Interviewer: A phenylalanine on a target loop meets two helices of our 63-residue minibinder. The target is the peptidase S1 domain of human inactive serine protease 54.

Target sequence: VFYGPDPKEGLVSSMEFPWVVSLQDSQYTHLAFGCILSEFWVLSIASAIQNRKDIVVIVGISNMDPSKIAHTEYPVNTIIIHEDFDNNSMSNNIALLKTDTAMHFGNLVQSICFLGRMLHTPPVLQNCWVSGWNPTSATGNHMTMSVLRKIFVKDLDMCPLYKLQKTECGSHTKEETKTACLGDPGSPMMCQLQQFDLWVLRGVLNFGGETCPGLFLYTKVEDYSKWITSKAE

Starting binder: MADENETTDEFNERVVRHIFRKALEIIEEEGLPEEEARKILEEARRIAEALFGGPWDYEYLER

Computed backbone of the complex, before any changes:
């Protein structure tokens, strides 16, 4: 996506995060967020879905006015967990899900691009944002009260909590807003490739929404670009 | 934003056009000499190929 989010934190407008999806079970219980990579493919984390067979992708969740929007759902027919995912250490916490039919793109439903591994120095990414449910809404009355929110985050060069390969961390640091942190599993983190005014997927959140402000952990997509492209055809 | 019924191929081309357009804007706005202009266009091509595979060239701006 080459248009970035509105720089003001808070509620997501209907067109800001069209790639964010909710992965739900057959009872429509939210399992994790994910993001649309292409017409058939959604990226998320392995830990939230590793033992599931009955997942549906709910799209168009950036506008959660239930009186005006019917969410479109797409059943998943294929779940690919990274072969080296370790549930104990959470290393290689990444998964792909394939829908039965192509997802229909439009203003509310769109894919996000990501950088593959470049042979030389990867470009610098800046101005990172995370989206997800309002935590208060998640404890309230189901999805009808869940509103997608966005928060500005900082990508950290060094992760003091983890030494695991290809697991990175960021920081929720908004004291002046007192905004609750967004740490839902699978939430996409997007950052700006500033030279070309281009916003790309940086990673997907593993864990980190339970302490705020604080550190969160994410799976860095750039480290899995070959895996993603080989598995998602 | 995206057009109704945009395919993956159409989305990819739209992003590639954006990247090359931005590269050309930088070249013009900064008055870059030929060597630096070539480097930015090459970087735009590498970014496009990292995103979607290749090959891509700024000739896509002509469509």
């Amino acid at each position: 996506v080459f248009y970035g989010p509105d720089p003001k934190e808070g509620l997501v407008s209907s067109m800001e995060f069209p790639w964010v999806v909710s992965l739900q079970d057959s009872q429509y219980t939210h399992l994790a967020f994910g993001c649309i990579l292409s017409e058939f493919w959604v990226l998320s984390i392995a830990s939230a879905i590793q033992n599931r067979k009955d997942i549906v992708v709910i799209v168009g969740i950036s506008n959660m006015d239930p009186s005006k929007i019917a969410h479109t759902e797409y059943p998943v027919n294929t779940i690919i967990i990274h072969e080296d995912f370790d549930n104990n250490s959470m290393s290689n916490n990444i998964a792909l899900l394939k829908t039965d039919t192509a997802m229909h793109f439009g203003n509310l439903v769109q894919s996000i691009c990501f950088l593959g591994r470049m042979l030389h120095t990867p470009p610098v990414l800046q101005n990172c944002w995370v989206s997800g449910w309002n935590p208060t809404s998640a404890t309230g009355n189901h999805m009808t009260m869940s509103v997608l929110r966005k928060i500005f985050v900082k990508d950290l060069d060094m992760c003091p909590l983890y030494k695991l390969q290809k697991t990175e961390c960021g920081s929720h640091t908004k004291e002046e807003t007192k905004t609750a942190c967004l740490g839902d599993p699978g939430s996409p983190m997007m950052c700006q490739l500033q030279q070309f005014d281009l916003w790309v997927l940086r990673g997907v959140l593993n864990f980190g929404g339970e302490t705020c402000p604080g550190l969160f952990l994410y799976t860095k997509v750039e480290d899995y670009s070959k895996w993603i492209t080989s598995k998602a055809e | 934003m995206a057009d109704e019924n945009e395919t993956t191929d159409e989305f990819n081309e739209r992003v590639v056009r954006h990247i090359f357009r931005k590269a050309l804007e930088i070249i013009e706005e900064e008055g870059l000499p030929e060597e630096e202009a070539r480097k930015i266009l090459e970087e735009a091509r590498r970014i496009a190929e990292a995103l979607f595979g290749g090959p891509w060239d700024y000739e896509y701006l002509e469509r």

Designer: That is target F196, which touches binder I19, K22, E43, A44 and I47. All the structures and binding changes here are computed predictions, not measurements.

Interviewer: The first candidate changes D to K at position 3, N to G at 5 and I to R at 26. Binder D3 grazes target F105, N5 hydrogen-bonds to it backbone to backbone, and I26 rests against target Q195. How does recognition change?

Designer: Predicted recognition improves, and all three mutations carry forward. K3 grazes target F105 and G106, G5 keeps the backbone bond, and R26 has no lasting contact. Binder E4 gains a hydrogen bond to target H104, and T8 meets target S38. No single mutation can take the credit.

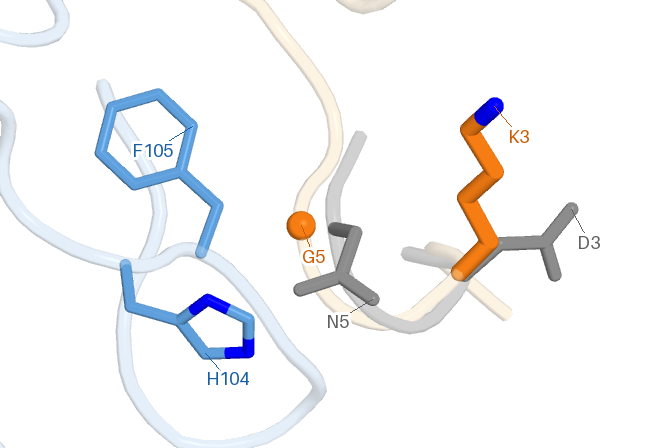
N to G at position 5 and D to K at 3, with old side chains gray, new ones orange, and target H104 and F105 blue. The close-ups each come from a single predicted structure, whose polar contacts are dashed; the text goes by what most predictions agree on, which may be fewer bonds.

Interviewer: Binder T8, in the first helix, sits against target S38 and E39 and hydrogen-bonds to the E39 backbone. Does T to E at position 8 make a poorer binder?

Designer: Yes, a far poorer one in the prediction, so T8 stays. E8 only brushes target S38, and the binder's opening loop loses its bonds to target H104 and F105. Glutamate probably fits badly, being longer, lacking the hydroxyl and bringing negative charge near target E39.

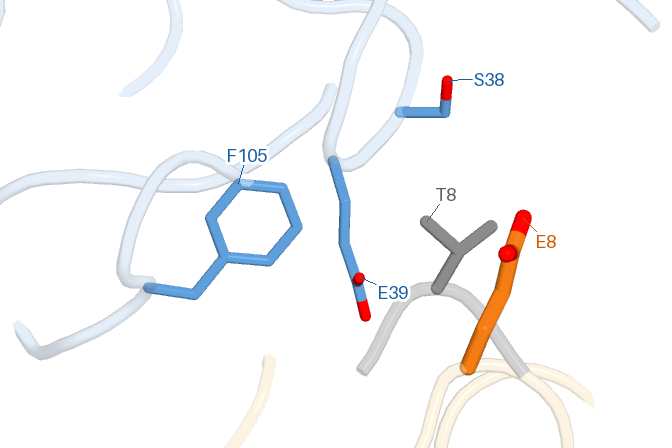
T to E at position 8, with target S38, E39 and F105.

Interviewer: In that loop, A2 leans on target Q110. How does A to S at position 2 change affinity?

Designer: It probably lowers it, by the prediction, so A2 stays. S2 keeps the contact and adds a hydrogen bond to target Q110, so the contacts don't explain the loss.

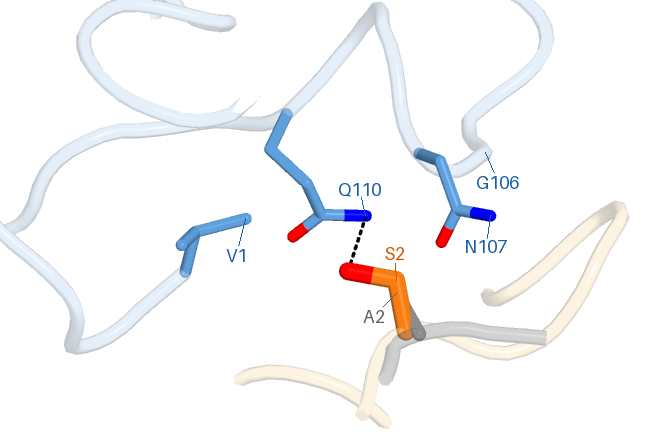
A to S at position 2, with target G106, N107 and Q110.

Interviewer: Take A to N at position 2, E to Y at 6 and L to M at 51. Binder A2 touches target Q110, E6 skims target E39 and F105, and L51, in the second helix, covers target C113, F114 and L115. What happens to recognition?

Designer: Modelled recognition worsens, and none is kept. N2 lets go of the target, Y6 gains packing and a backbone bond with target F105, and M51 trades target F114 for L198. Binder K22 loses its salt bridge to target D197. Both polar replacements at position 2 accompany losses, though the cause here isn't isolated.

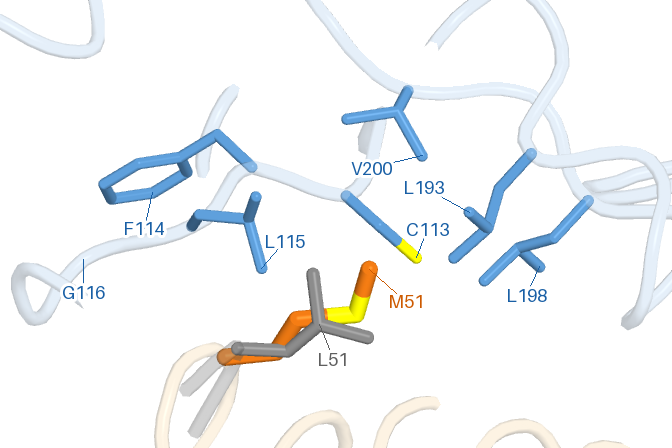
L to M at position 51, with target C113, F114, L115 and L198.

Interviewer: Binder G5 bonds to the backbone of target F105. Is the reversal, G to N at position 5, a poorer binder than the best design so far?

Designer: No, it is predicted to be about equivalent, and G5 stays. N5 makes the same bond, which needs no particular side chain. That suggests the earlier gain owes little to glycine.

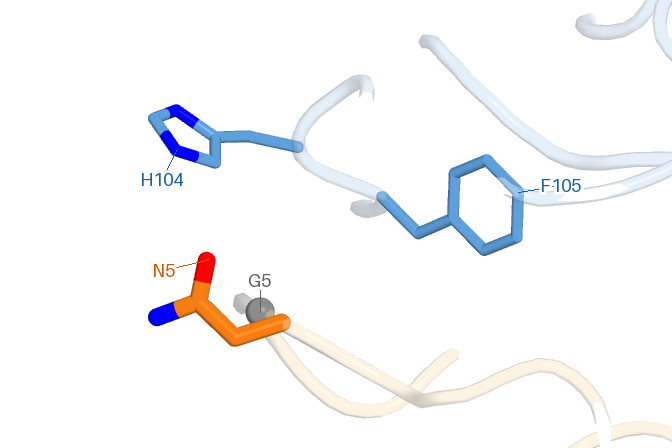
G to N at position 5, with target H104 and F105.

Interviewer: Binder R21, in the first helix, has no regular partner on the target. What does R to E at position 21 do to affinity?

Designer: Computed affinity is probably unchanged, and R21 stays. E21 finds no partner either, which is likely why reversing the charge matters little.

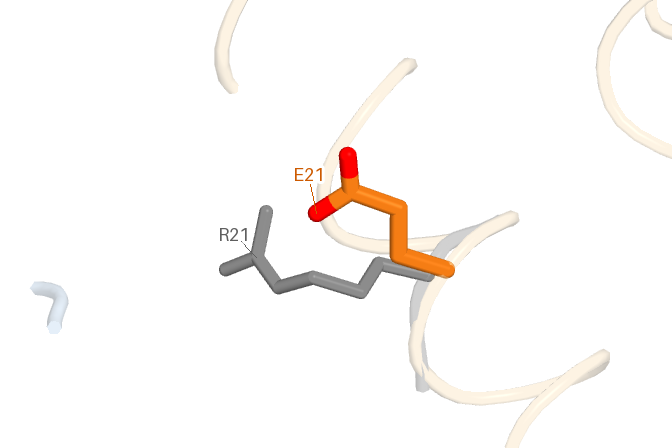
R to E at position 21, with no target residue near enough to draw.

Interviewer: Now T to H at position 8 and V to L at 15. Binder T8 holds target S38 and E39, while V15 meets target L198. How is recognition altered?

Designer: Predicted recognition worsens sharply, and both are dropped. The binder's placement is too uncertain to read contacts from. Crowding by larger side chains is plausible, and would fit the glutamate result at position 8, but L15 may contribute.

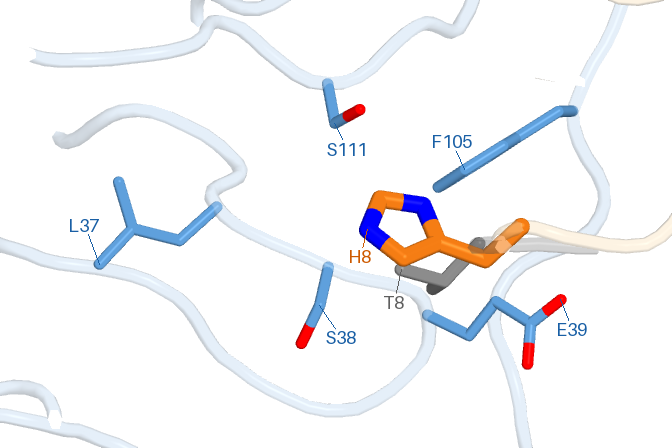
T to H at position 8, with target S38, E39 and F105.

Interviewer: Binder L51 lies against target C113, F114 and L115. Does L to F at position 51 give a poorer binder?

Designer: No, a better one by the prediction, and it becomes the best design so far. F51 keeps those contacts and reaches target L198 and V200. The larger ring probably fills this hydrophobic patch more completely.

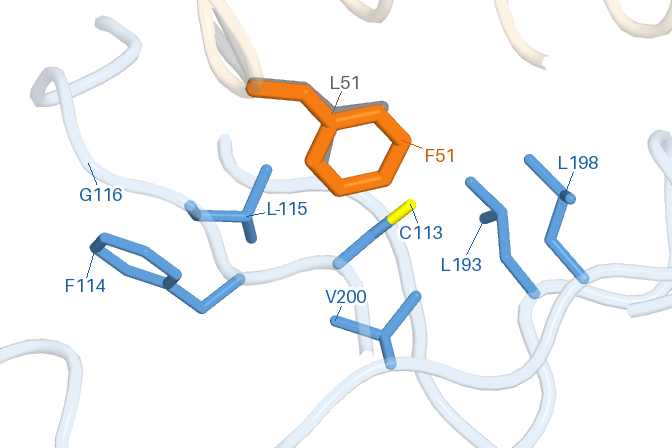
L to F at position 51, with target C113, F114, L115, L198 and V200.

Interviewer: Binder E4 hydrogen-bonds to target H104, and loop residue G53 grazes target R117. How do E to S at position 4 and G to N at 53 change affinity?

Designer: They are expected to lower it greatly, so neither stays. S4 still bonds to target H104, and N53 bonds to target R117. However, binder A2 loses target G106 and N107, and binder H18 loses target L198. Replacing glycine might strain its loop, but either mutation could be responsible.

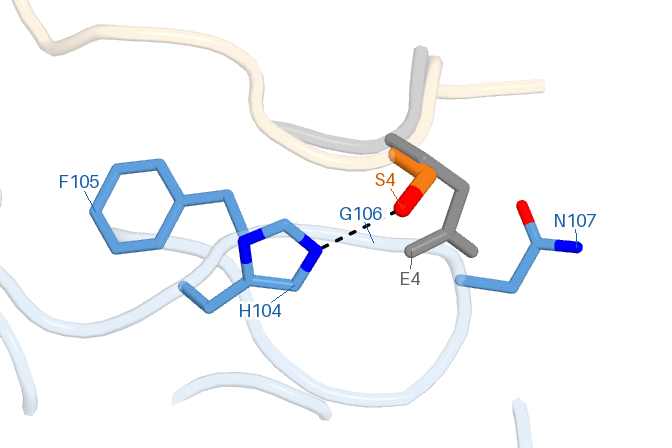
E to S at position 4, with target H104, F105, G106 and N107.

Interviewer: Consider A to L at position 48, F to L at 51 and Y to I at 58. Only F51 steadily touches the target, on that hydrophobic patch. How does recognition respond?

Designer: It is about unchanged in the model, so the F51 design stands. L51 touches just target C113 and L115, while L48 and I58 remain out of contact. Since phenylalanine alone beats leucine, the other mutations may compensate.

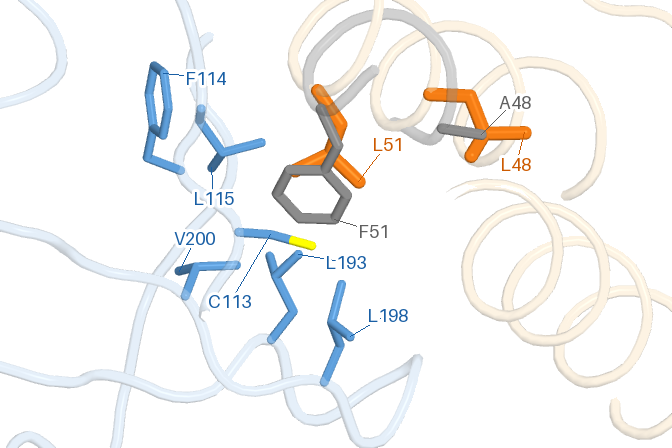
F to L at position 51 and A to L at 48, with target C113, L115, L198 and V200.

Interviewer: In the first helix, F11 rests on target S111 and C113, and L24 makes no lasting target contact. Is a candidate with F to H at position 11 and L to R at 24 a poorer binder?

Designer: No, it is a better predicted binder, and both carry forward. H11 hydrogen-bonds to target S111, while binder E43 and I47 gain packing with target F196 and L193, respectively. A polar ring may suit the serine's hydroxyl, but R24 could also matter.

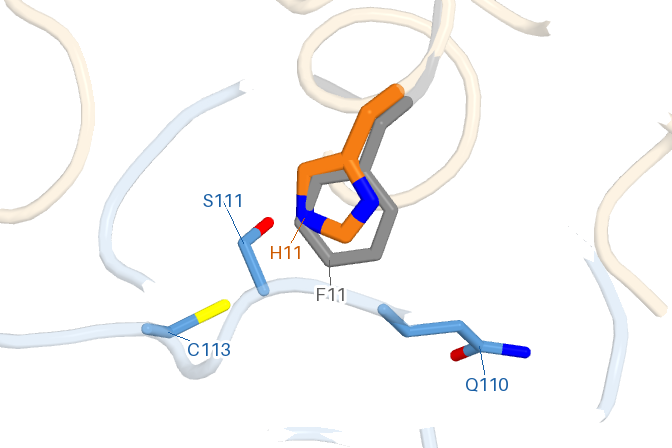
F to H at position 11, with target Q110, S111 and C113.

Interviewer: Binder A50 makes backbone bonds with target G116 and R117 and touches target L119. How does A to Y at position 50 affect affinity?

Designer: Predicted affinity falls steeply, so A50 stays. Y50 presses against target L115, G116 and L119 and bonds to the G116 backbone, but the backbone-to-backbone pairing disappears. Binder T8 also loses its hold on the backbone of target E39. The bulky ring probably keeps the main chains apart.

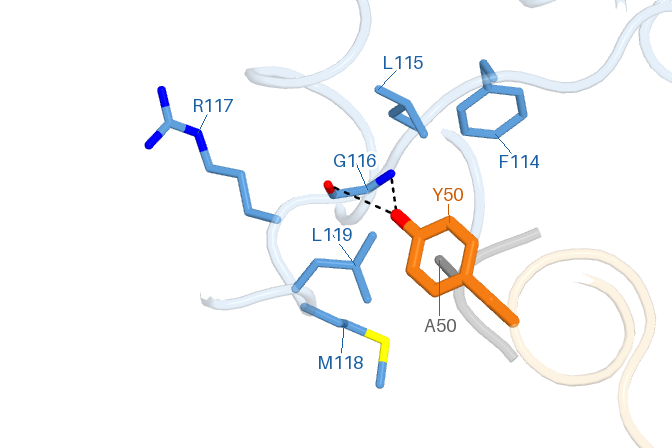
A to Y at position 50, with target L115, G116, R117 and L119.

Interviewer: What about E to W at position 4, A to Q at 44 and F to I at 51? Binder E4 bonds to target H104, A44 meets target F196, and F51 fills the hydrophobic patch. How does recognition fare?

Designer: Computed recognition is far worse, and none is kept. No reliable bound arrangement emerges. Glutamine might crowd target F196, and isoleucine lacks the ring's reach, but the three effects can't be separated.

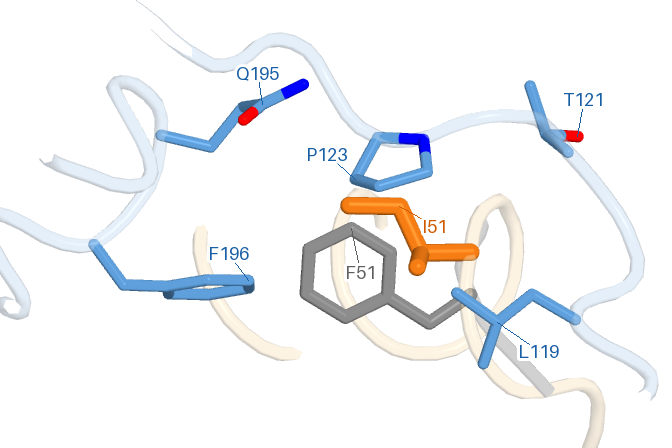
F to I at position 51, with the old binder laid onto the new pose, and target L119, P123, Q195 and F196.

Interviewer: Binder T7 brushes target E39, and R46 brushes target L119. Do T to N at position 7 and R to Y at 46 make a poorer binder?

Designer: Yes, poorer as modelled, so both are dropped. N7 still only skims target E39, while Y46 lies on target L119 and bonds to the backbone of target H120. Binder E43 and I47 lose target F196 and L193, which may outweigh those gains.

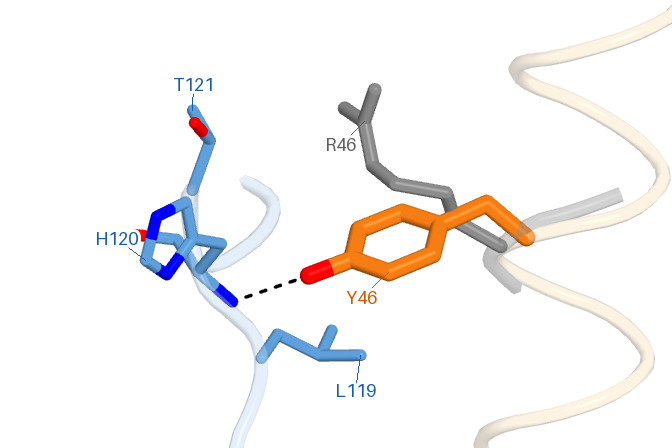
R to Y at position 46, with target L119, H120 and T121.

Interviewer: Binder I19 touches target F196 and L198, and A44 also meets F196. How do I to M at position 19 and A to V at 44 change affinity?

Designer: They probably leave predicted affinity unchanged, and neither is adopted. M19 and V44 keep the same partners, suggesting room for modest hydrophobic substitutions here.

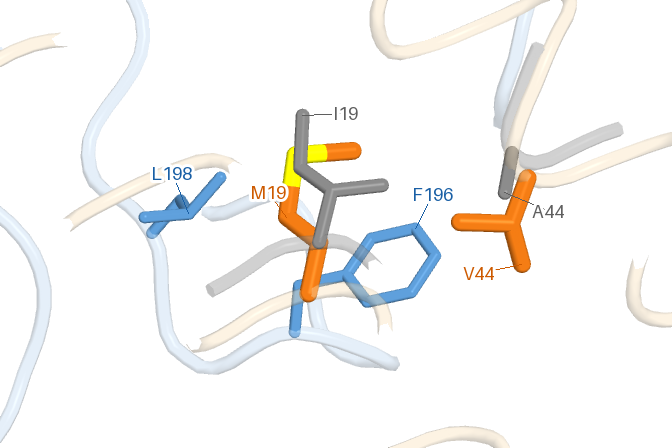
I to M at position 19 and A to V at 44, with target F196 and L198.

Interviewer: Which design is best overall?

Designer: The one carrying K3, G5, H11, R24, R26 and F51. It is predicted to bind far better than the start, with a confidently modelled interface.

Final binder: MAKEGETTDEHNERVVRHIFRKARERIEEEGLPEEEARKILEEARRIAEAFFGGPWDYEYLER

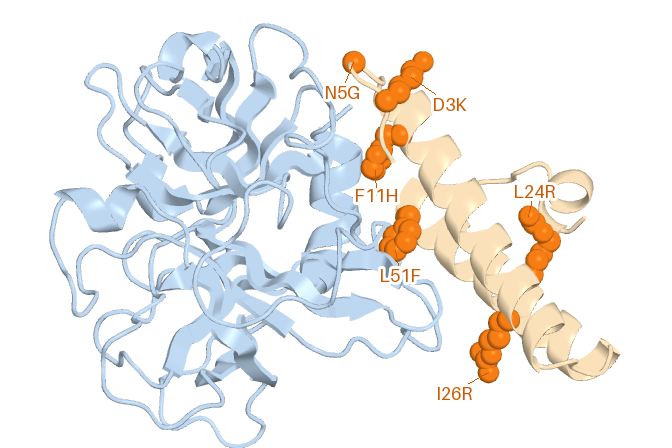
The final complex, with the target pale blue, the binder pale orange and side chains that differ from the start as orange spheres.

Interviewer: What does this target want from a binder?

Designer: The predictions favor a hydrophobic centre. Phenylalanine at binder position 51, the only gain traced to a single mutation, spans target C113, F114, L115, L198 and V200. Nonpolar side chains at binder positions 15, 19, 44 and 47 cover target F196 and L198.

Around that centre, they favor threonine at binder position 8 beside target S38 and E39, and alanine at positions 2 and 50. The best design also pairs binder E4 with target H104, H11 with target S111, H18 with the backbone of target F196 and D197, and K22 with the charge of D197. Binder positions 5 and 21 tolerate the swaps tried.

They argue against long or bulky residues at binder position 8, a large ring at 50 and polar residues at 2. An added hydrogen bond doesn't guarantee better predicted binding, especially when existing contacts are lost along with it.